# Reading a Mixed Surface: Nanobody Changes Against a DUF4288 Domain Protein

A binding site that is greasy in one place and charged in the next sets a binder two problems at once. Nonpolar side chains must cover the greasy patches, while each charged group must meet an opposite charge or at least avoid a like one. The site considered here poses both problems within a few residues of each other.

The target was a DUF4288 domain-containing protein from *Roseburia sp. 1XD42-69*; the sequence shown may be one domain of it. The binder was a nanobody, a single antibody domain that makes contact mainly through three loops, CDR1 to CDR3. Every structure and every effect on binding described below was computed from models, none has been tested at the bench, and whether any of these designs truly binds is unknown.

Target sequence: MKYYHAAPREIMVKIAGEGIIKKSWDGMVYLCKEAVDSCKFLIMRGMKEMSVIEIELDENEVAESYDHSEAFFKCKAYMHNGDIKLTGKERIWDYSFNV

Starting binder sequence: QVQLQESGGGLVQAGGSLRLSCAASGGTLSNGIVAWFRQAPGKAREFAAGIDWSRGTEDYEDSVKGRFTISRDNAKNTMYLQMNSLKPEDTAVYYCAALMIPGRGLPNEPSRQFYWGKGTQVTVSS

Backbone model:
């Protein structure tokens, strides 16, 4: 299954260079099933430009997150327990949003 | 074909300074997020400093903040790392890396590619 993780461009270079998406303070990496949805949390923090990485994970490696306001963001979020190791072949591209 | 070439490494005494250079060919760094990584003996390669080329936004690992300064020269398609107040703990191979849209410097493809340089040794003696 394909999942998407958005990050500031300067963080994405760390992700790509280290080959790992590090878990957050709560031990989780947050993901979405749609690339644009993964950007919504950064947009709400005032970010207009970011990068998205596409990650292939088994459905067994993720759980649906209910900590995000699904009704507020109109999307479902998923959690991976712990860091995600990359293959180095993941697709990365930019998003820009007008506000 | 994008290629990154580091230079400026060497042996220096603690408290000294070095300036590393990373020149790019086969593509322009102007669309890139460009960074220095370092790998100390027996350790994983880690981020040291980076710059979003178009925005000029700099980022530094805490252990180098205030001692290292990243900079760029558009005309020379080159990134620099000024390393001051060097410590033995800074001993590592330093790699230039770039997350950039390959080719002609204009985005005809939305995907970014990640490129590594070959590395330059920095040795800080006590």
């Amino acid at each position: 299954m394909k999942y998407y993780h958005a990050a500031p461009r300067e963080i994405m270079v760390k992700i790509a260079g280290e080959g790992i998406i590090k878990k957050s303070w709560d031990g989780m990496v947050y993901l979405c099933k749609e690339a644009v949805d993964s950007c919504k949390f950064l947009i709400m923090r005032g970010m207009k430009e970011m990068s998205v990485i596409e990650i292939e994970l088994d459905e067994n490696e993720v759980a649906e997150s209910y900590d995000h306001s699904e009704a507020f963001f109109k999307c479902k979020a998923y959690m991976h327990n712990g860091d995600i190791k990359l293959t180095g072949k993941e697709r990365i591209w930019d998003y820009s949003f007008n506000v | 074909q994008v290629q990154l070439q580091e230079s400026g490494g060497g042996l220096v005494q603690a408290g000294g300074s070095l300036r590393l250079s990373c020149a790019a060919s086969g593509g322009t760094l102007s669309n890139g997020i460009v960074a220095w990584f370092r790998q100390a003996p027996g350790k994983a390669r880690e981020f040291a400093a980076g710059i979003d080329w178009s925005r000029g936004t700099e980022d530094y690992e805490d252990s180098v903040k205030g001692r290292f300064t990243i900079s760029r020269d558009n005309a020379k398609n080159t990134m620099y790392l000024q390393m001051n107040s060097l410590k033995p703990e800074d001993t590592a191979v330093y790699y230039c890396a770039a997350l950039m849209i390959p080719g002609r410097g204009l985005p005809n493809e939305p995907s970014r590619q990640f490129y590594w340089g070959k590395g330059t040794q920095v040795t800080v003696s006590s």

Residues are numbered sequentially along each chain, not by an antibody scheme. On the target, the helical part of the site offered nonpolar M12, V13 and A16 beside charged R9, K14 and E18. The neighboring strands offered E49, I92, W93, D94 and Y95. In the starting model, binder L99 and F114, both in CDR3, covered nonpolar helix residues, and D59 in CDR2 formed a salt bridge with target K14. Binder R55 and R112 paired with target E49 and D94 respectively, but both also lay close to positively charged R9. Each mutant below was compared with the parent, meaning the best design up to that point.

## 1. R55H

The binder bearing R55H was predicted to perform like the parent, which was therefore kept. Position 55 lies in CDR2. The original arginine formed a salt bridge with target E49 while sitting near the like charge of target R9. Histidine made only slight contact with either residue. A plausible inference is that the arginine's attraction and repulsion had largely offset each other, so little was lost with both.

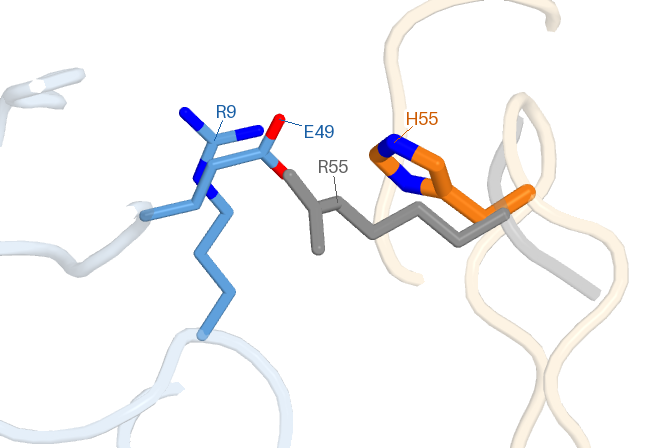
Close-up of R55H with target residues R9 and E49; the old side chain is gray, the new one orange and the target's residues blue. The close-ups each come from a single predicted structure, whose polar contacts are dashed; the text counts only contacts that most of the models share.

## 2. L99V

Introducing L99V into the binder was predicted to leave its affinity for the target unchanged, and the parent stayed in place. Leucine 99, in CDR3, had packed against target M12, V13 and I92. The shorter valine kept only V13. The modeled pose also shifted: binder F37 now reached V13, the R45 side chain hydrogen-bonded to the backbone of G17, I101 packed against D94, and R112 was no longer close to R9. These gains probably compensated for the smaller side chain.

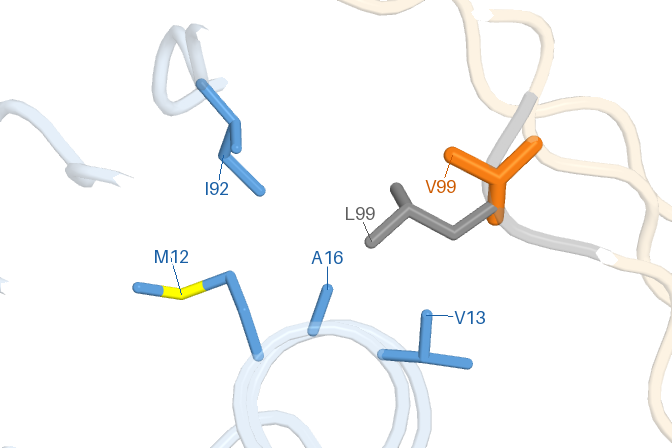
Close-up of L99V with target residues M12, V13, A16 and I92.

## 3. R112V+F114P

The computed binding call for R112V+F114P against the target was a loss, and a large one; the parent was retained. Both positions are in CDR3. Arginine 112 had formed a salt bridge with target D94 and a backbone-to-backbone hydrogen bond with I92, though it also lay near R9. Phenylalanine 114 had packed on A16 and G17. The model gave no reliable placement for the mutant, so its new contacts could not be read. Proline lacks an aromatic ring and restricts the backbone, either of which might have hurt, but the pair alone could not assign blame.

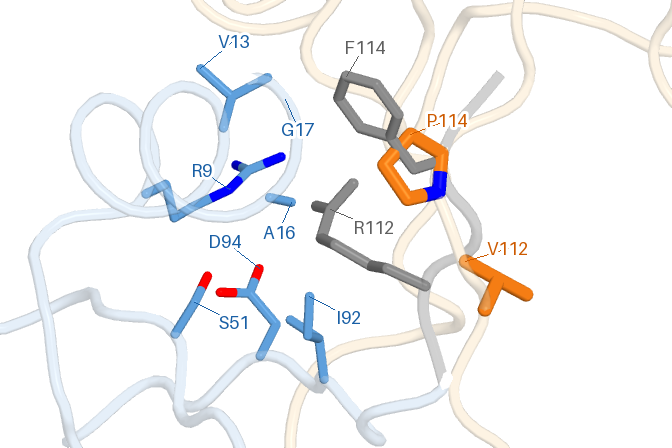
Close-up of R112V+F114P with target residues R9, V13, A16, G17, S51, I92 and D94.

## 4. R55E+F114Y

With R55E+F114Y in place, the modeled binder plausibly bound the target worse than the parent, which was kept. In CDR2, R55E replaced a positive charge with a negative one, so the former partner, target E49, became a like charge. In CDR3, F114Y added a polar hydroxyl to a ring that had rested on A16 and G17. Either change could have been unfavorable by that reasoning. The mutant's position on the target was too uncertain to show which mattered, and the two were not separated.

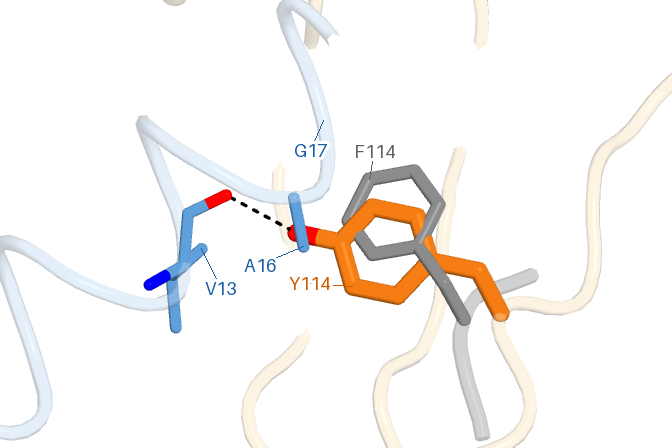
Close-up of F114Y with target residues V13, A16 and G17.

## 5. I33Y

Tagged I33Y, the binder was predicted to bind the target as before, and the parent was not replaced. Isoleucine 33, in CDR1, had packed against target R9 and V13. Tyrosine kept both and added E10, while binder R112 was no longer close to R9. The position evidently accepted a larger aromatic side chain in the model. The contacts do not explain why the added reach brought no predicted benefit.

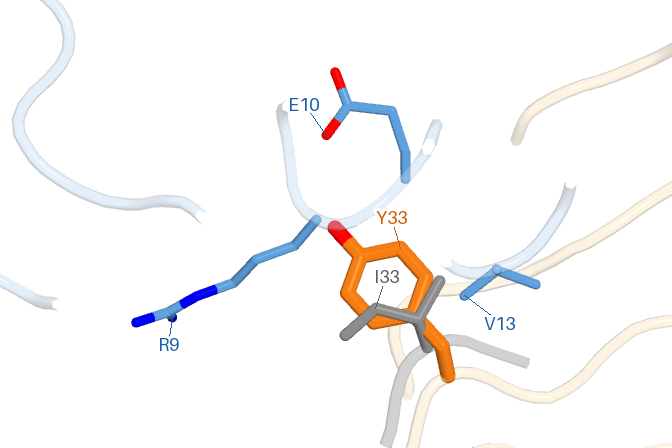
Close-up of I33Y with target residues R9, E10 and V13.

## 6. A35W

With A35W, the binder was expected to bind far less tightly, so the parent remained. Alanine 35, at the CDR1 position nearest the framework among those changed, had made only a slight contact with target V13. Tryptophan is the bulkiest of the standard side chains, and the model could no longer place the binder dependably. The likeliest reading is one of size: a spot that suited alanine had no room for so large a ring system.

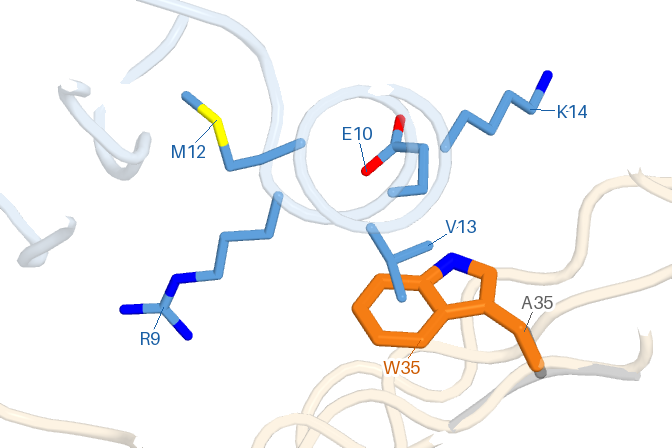
Close-up of A35W, with the mutant laid onto the earlier design's pose, and target residues R9, E10, M12, V13 and K14.

## 7. S54F+R55G

The binder bearing S54F+R55G was predicted to perform like the parent, which again carried forward. Both changes fell in CDR2. Serine 54 had no steady target contact, and its phenylalanine replacement only grazed R9. Glycine 55 gave up the arginine's salt bridge with E49 and its proximity to R9. Nearby, binder D52 now packed on R9 but came close to the like charge of E10, and T57 packed on E10. As with R55H, losing the salt bridge carried no visible penalty, although S54F could have masked one.

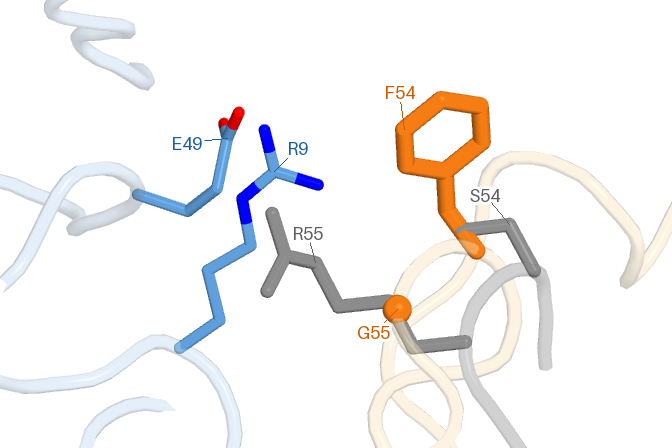
Close-up of S54F+R55G with target residues R9 and E49.

## 8. R112V

Introducing R112V into the binder was predicted to increase its affinity for the target, and this mutant became the new parent. Valine 112 gave up the arginine's salt bridge with target D94, but it also removed a positive charge from beside R9. It kept the backbone-to-backbone hydrogen bond with I92 and packed on I92, W93 and D94. Binder I101 now packed on R9 and D94 as well. Relief from repulsion at R9 probably outweighed the lost salt bridge. Since R112V was favorable alone, the large predicted loss for R112V+F114P most likely came from F114P.

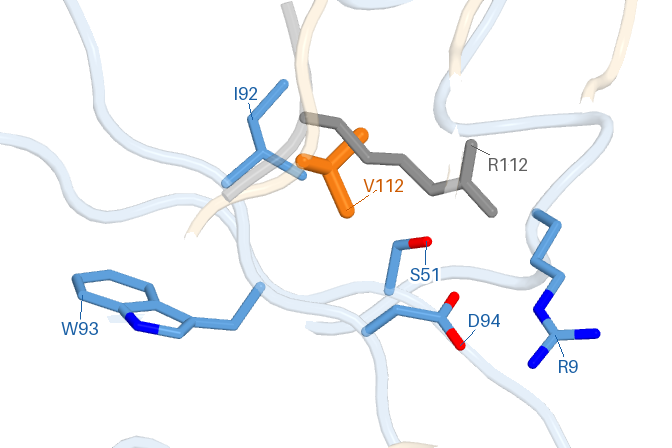
Close-up of R112V with target residues R9, S51, I92, W93 and D94.

## 9. P110R

The computed binding call for P110R against the target was a loss, and the parent, now carrying V112, was kept. Proline 110, in CDR3, had only brushed target W93. Arginine formed a salt bridge and a backbone-to-backbone hydrogen bond with D94, and neighboring binder residues E109 and S111 gained packing on W93, with E109 also reaching Y95. On contacts alone this looked richer. Yet the new arginine also sat close to R9, and that like-charge repulsion may have cost more than the additions returned, echoing position 112.

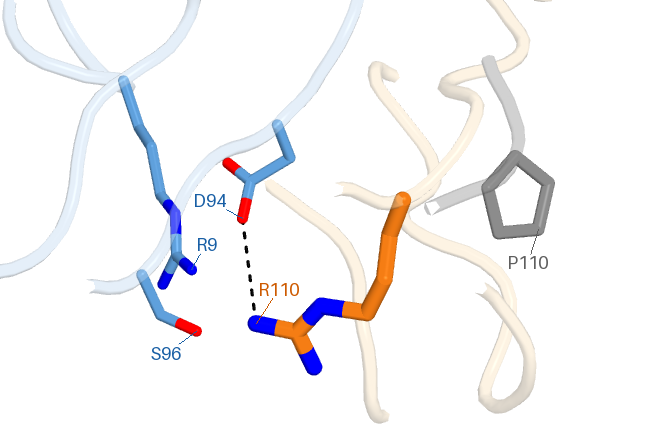
Close-up of P110R, with the old binder laid onto the new pose, and target residues R9, D94 and S96.

## 10. F114M

With F114M in place, the modeled binder plausibly bound the target worse, so the parent was unchanged. In this parent, phenylalanine 114 packed on target V13, A16 and G17. Methionine, also nonpolar but without a ring, kept V13 and A16 and lost G17. That lost contact was the visible difference at this position, though the contacts alone cannot establish that it caused the predicted decline.

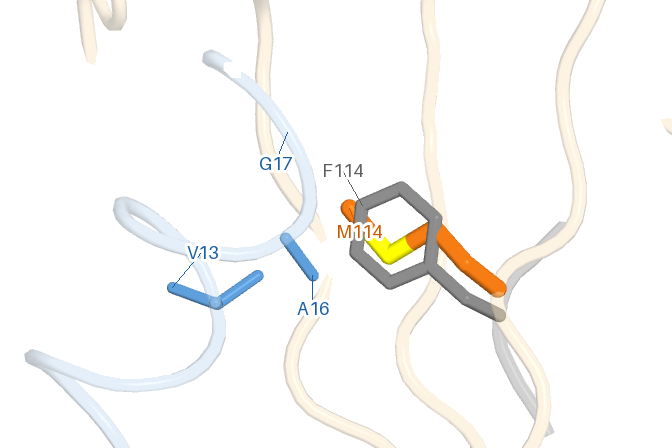
Close-up of F114M with target residues V13, A16 and G17.

## 11. L99F

Tagged L99F, the binder was predicted to bind the target much more readily, and it became the new parent. In the preceding parent, leucine 99 packed on target M12 and V13. Phenylalanine held both and added I92, thereby touching nonpolar residues from both the helical and strand parts of the site. Binder F37 also gained V13, while V112 lost its packing on D94. The larger aromatic side chain probably covered more of this greasy patch than leucine could.

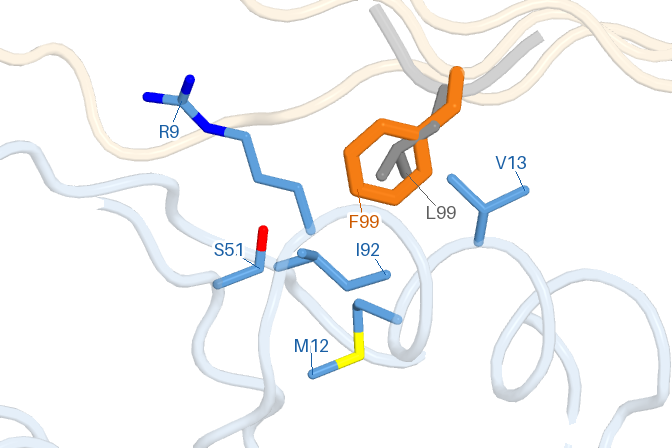
Close-up of L99F with target residues R9, M12, V13, S51 and I92.

## 12. E109P+S111P

With E109P+S111P, the binder was expected to bind more tightly, and both changes entered the new parent. These CDR3 positions had made only marginal contacts, E109 with target W93 and S111 with R91, I92 and W93. As prolines, P109 packed on Y95 and P111 on W93. Proline's nonpolar ring generally sits well against aromatic side chains, which may account for the gain. The two were tried only together, so their shares remain unknown.

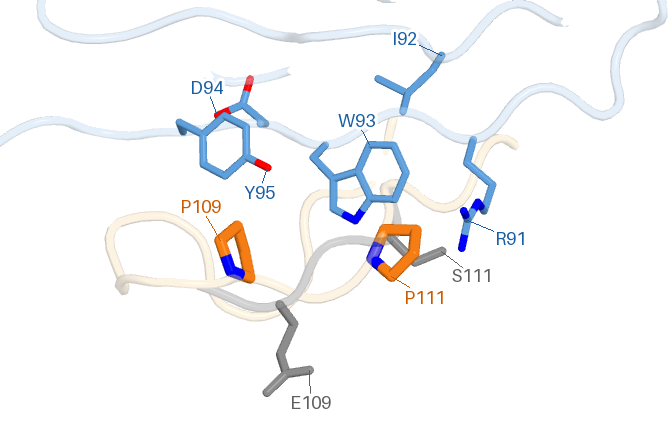
Close-up of E109P+S111P with target residues R91, I92, W93, D94 and Y95.

## 13. F99L+I101D

The binder bearing F99L+I101D was predicted to underperform the parent by a wide margin, and the parent was kept. Leucine 99 lost the phenylalanine's contact with target I92. Isoleucine 101, also in CDR3, had packed on R9 and D94; aspartate stayed against D94, placing two negative charges close together. Elsewhere, the backbone of binder N31 gained a hydrogen bond to R9 and V112 regained D94, but F37 lost V13 and P109 lost Y95. Repulsion at D94 was a likely contributor, though this pair could not separate it from the change at 99.

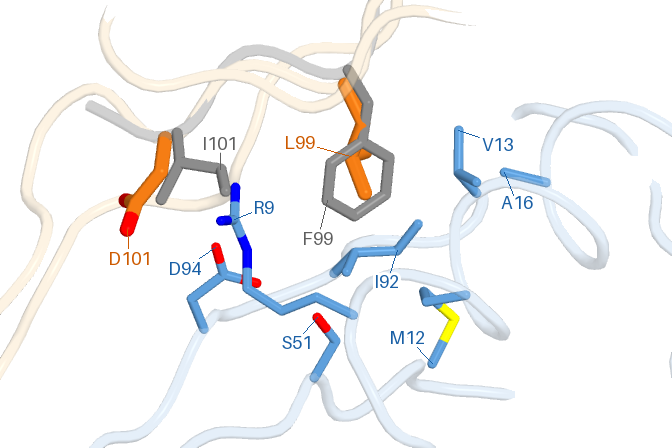
Close-up of F99L+I101D with target residues R9, M12, V13, A16, S51, I92 and D94.

## 14. F99L

Introducing F99L into the binder was predicted to decrease its affinity for the target, so F99 stayed in the parent. Leucine still packed on target M12 and V13 but lost I92, reversing the contact gained with L99F. The smaller side chain probably covered less nonpolar surface. This single change was predicted to be harmful, but less severely than F99L+I101D, which suggests that I101D added damage of its own.

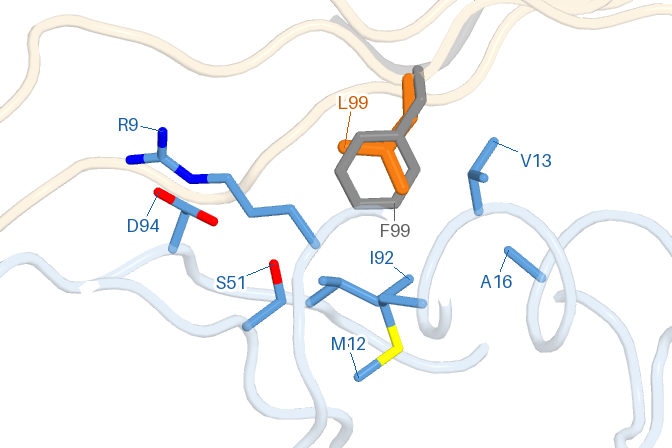
Close-up of F99L with target residues R9, M12, V13, A16, S51, I92 and D94.

## 15. R104K+F114M

The computed binding call for R104K+F114M against the target was no change, and the parent was retained. In CDR3, lysine 104 kept the arginine's positive charge, and with it the closeness to target R9. Methionine 114 kept A16 but lost G17. F114M alone had been predicted to weaken an earlier parent. Whether R104K compensated here, or the later parent simply tolerated methionine better, could not be decided from this pair.

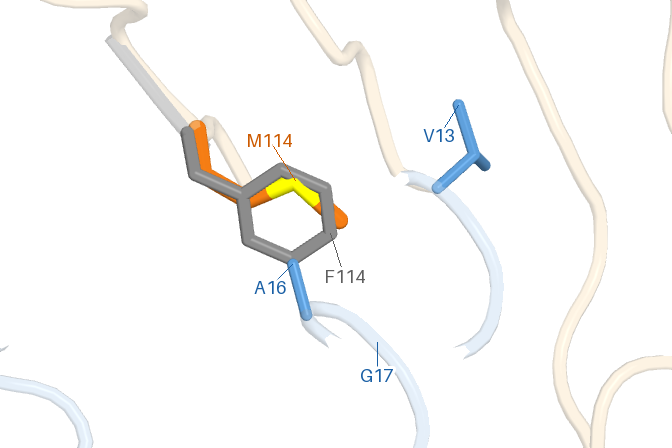
Close-up of F114M with target residues V13, A16 and G17.

## 16. D59E

With D59E in place, the modeled binder plausibly bound the target the same, and the parent stood. Aspartate 59, in CDR2, had formed a salt bridge with target K14. Glutamate, one carbon longer but equally negative, preserved that bridge and added packing on K14. The shared charge probably mattered more than the difference in length.

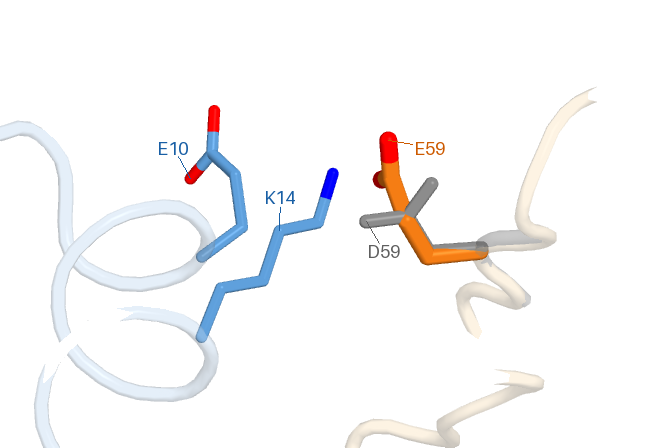
Close-up of D59E with target residues E10 and K14.

## 17. I33L+V112L

Tagged I33L+V112L, the binder was predicted to bind the target less readily, and the parent was kept. Leucine 33, in CDR1, preserved the packing on target R9 and V13. Leucine 112, in CDR3, kept the backbone-to-backbone hydrogen bond with I92 and packing on I92 and W93, and added D94. The losses appeared elsewhere: binder F99 gave up M12 and I92 for A16, and F37 lost K14, though F114 gained I92. Disturbance of F99 may explain the decline, but neither leucine could be singled out.

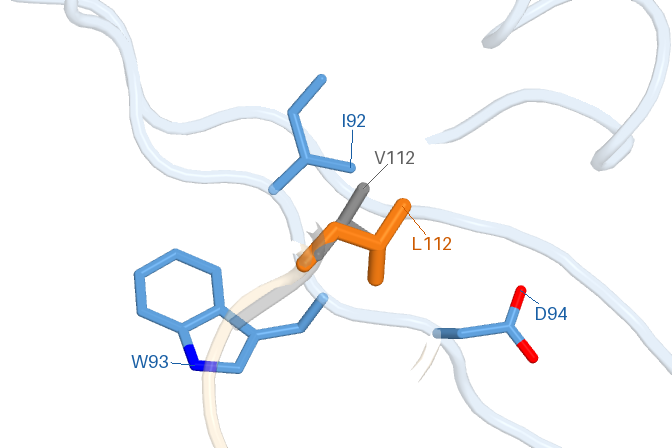
Close-up of V112L with target residues I92, W93 and D94.

## The final design

The best design overall was the parent that emerged from E109P+S111P. It carried L99F, E109P, S111P and R112V, and was predicted to bind far better than the starting binder.

Final binder sequence: QVQLQESGGGLVQAGGSLRLSCAASGGTLSNGIVAWFRQAPGKAREFAAGIDWSRGTEDYEDSVKGRFTISRDNAKNTMYLQMNSLKPEDTAVYYCAAFMIPGRGLPNPPPVQFYWGKGTQVTVSS

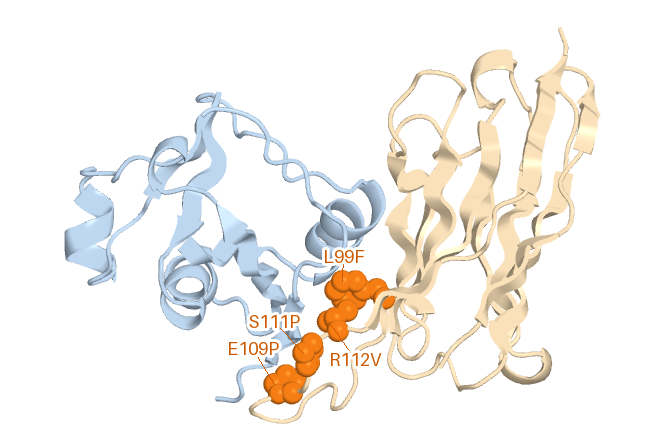
The whole final complex, with the target pale blue, the binder pale orange, and the side chains that differ from the start as orange spheres.

## What this target wants from a binder

The predictions favored a nonpolar CDR3 surface with charge placed sparingly. Position 99 carried the clearest lesson: phenylalanine, spanning target M12, V13 and I92, was preferred over leucine in two different parents. Position 112 favored valine over arginine beside I92 and W93; leucine there was tried only alongside I33L, so its effect is less certain. Prolines at 109 and 111 suited Y95 and W93 as a pair.

Position 114 favored an aromatic, nonpolar side chain against A16 and G17. Proline looked poor there, tyrosine was doubtful because it came with R55E, and methionine was unfavorable alone but neutral beside R104K. Position 101 appeared to need a nonpolar residue, since aspartate faced the like charge of D94.

Outside CDR3, position 59 wanted a negative charge for K14, and either acid served. Position 33 accepted isoleucine or tyrosine against R9 and V13, and position 35 needed to stay small. Position 55 was tolerant, with its salt bridge to E49 seemingly dispensable. Framework residues F37, R45, F47 and W116 also touched the helical side, but they were never varied, so their importance is untested.

Above all, the predictions advise against adding positive charge near R9 merely to reach D94: arginine was disfavored at both 110 and 112, despite forming that salt bridge each time. A new contact is worth having only if it does not bring a like charge or excess bulk with it.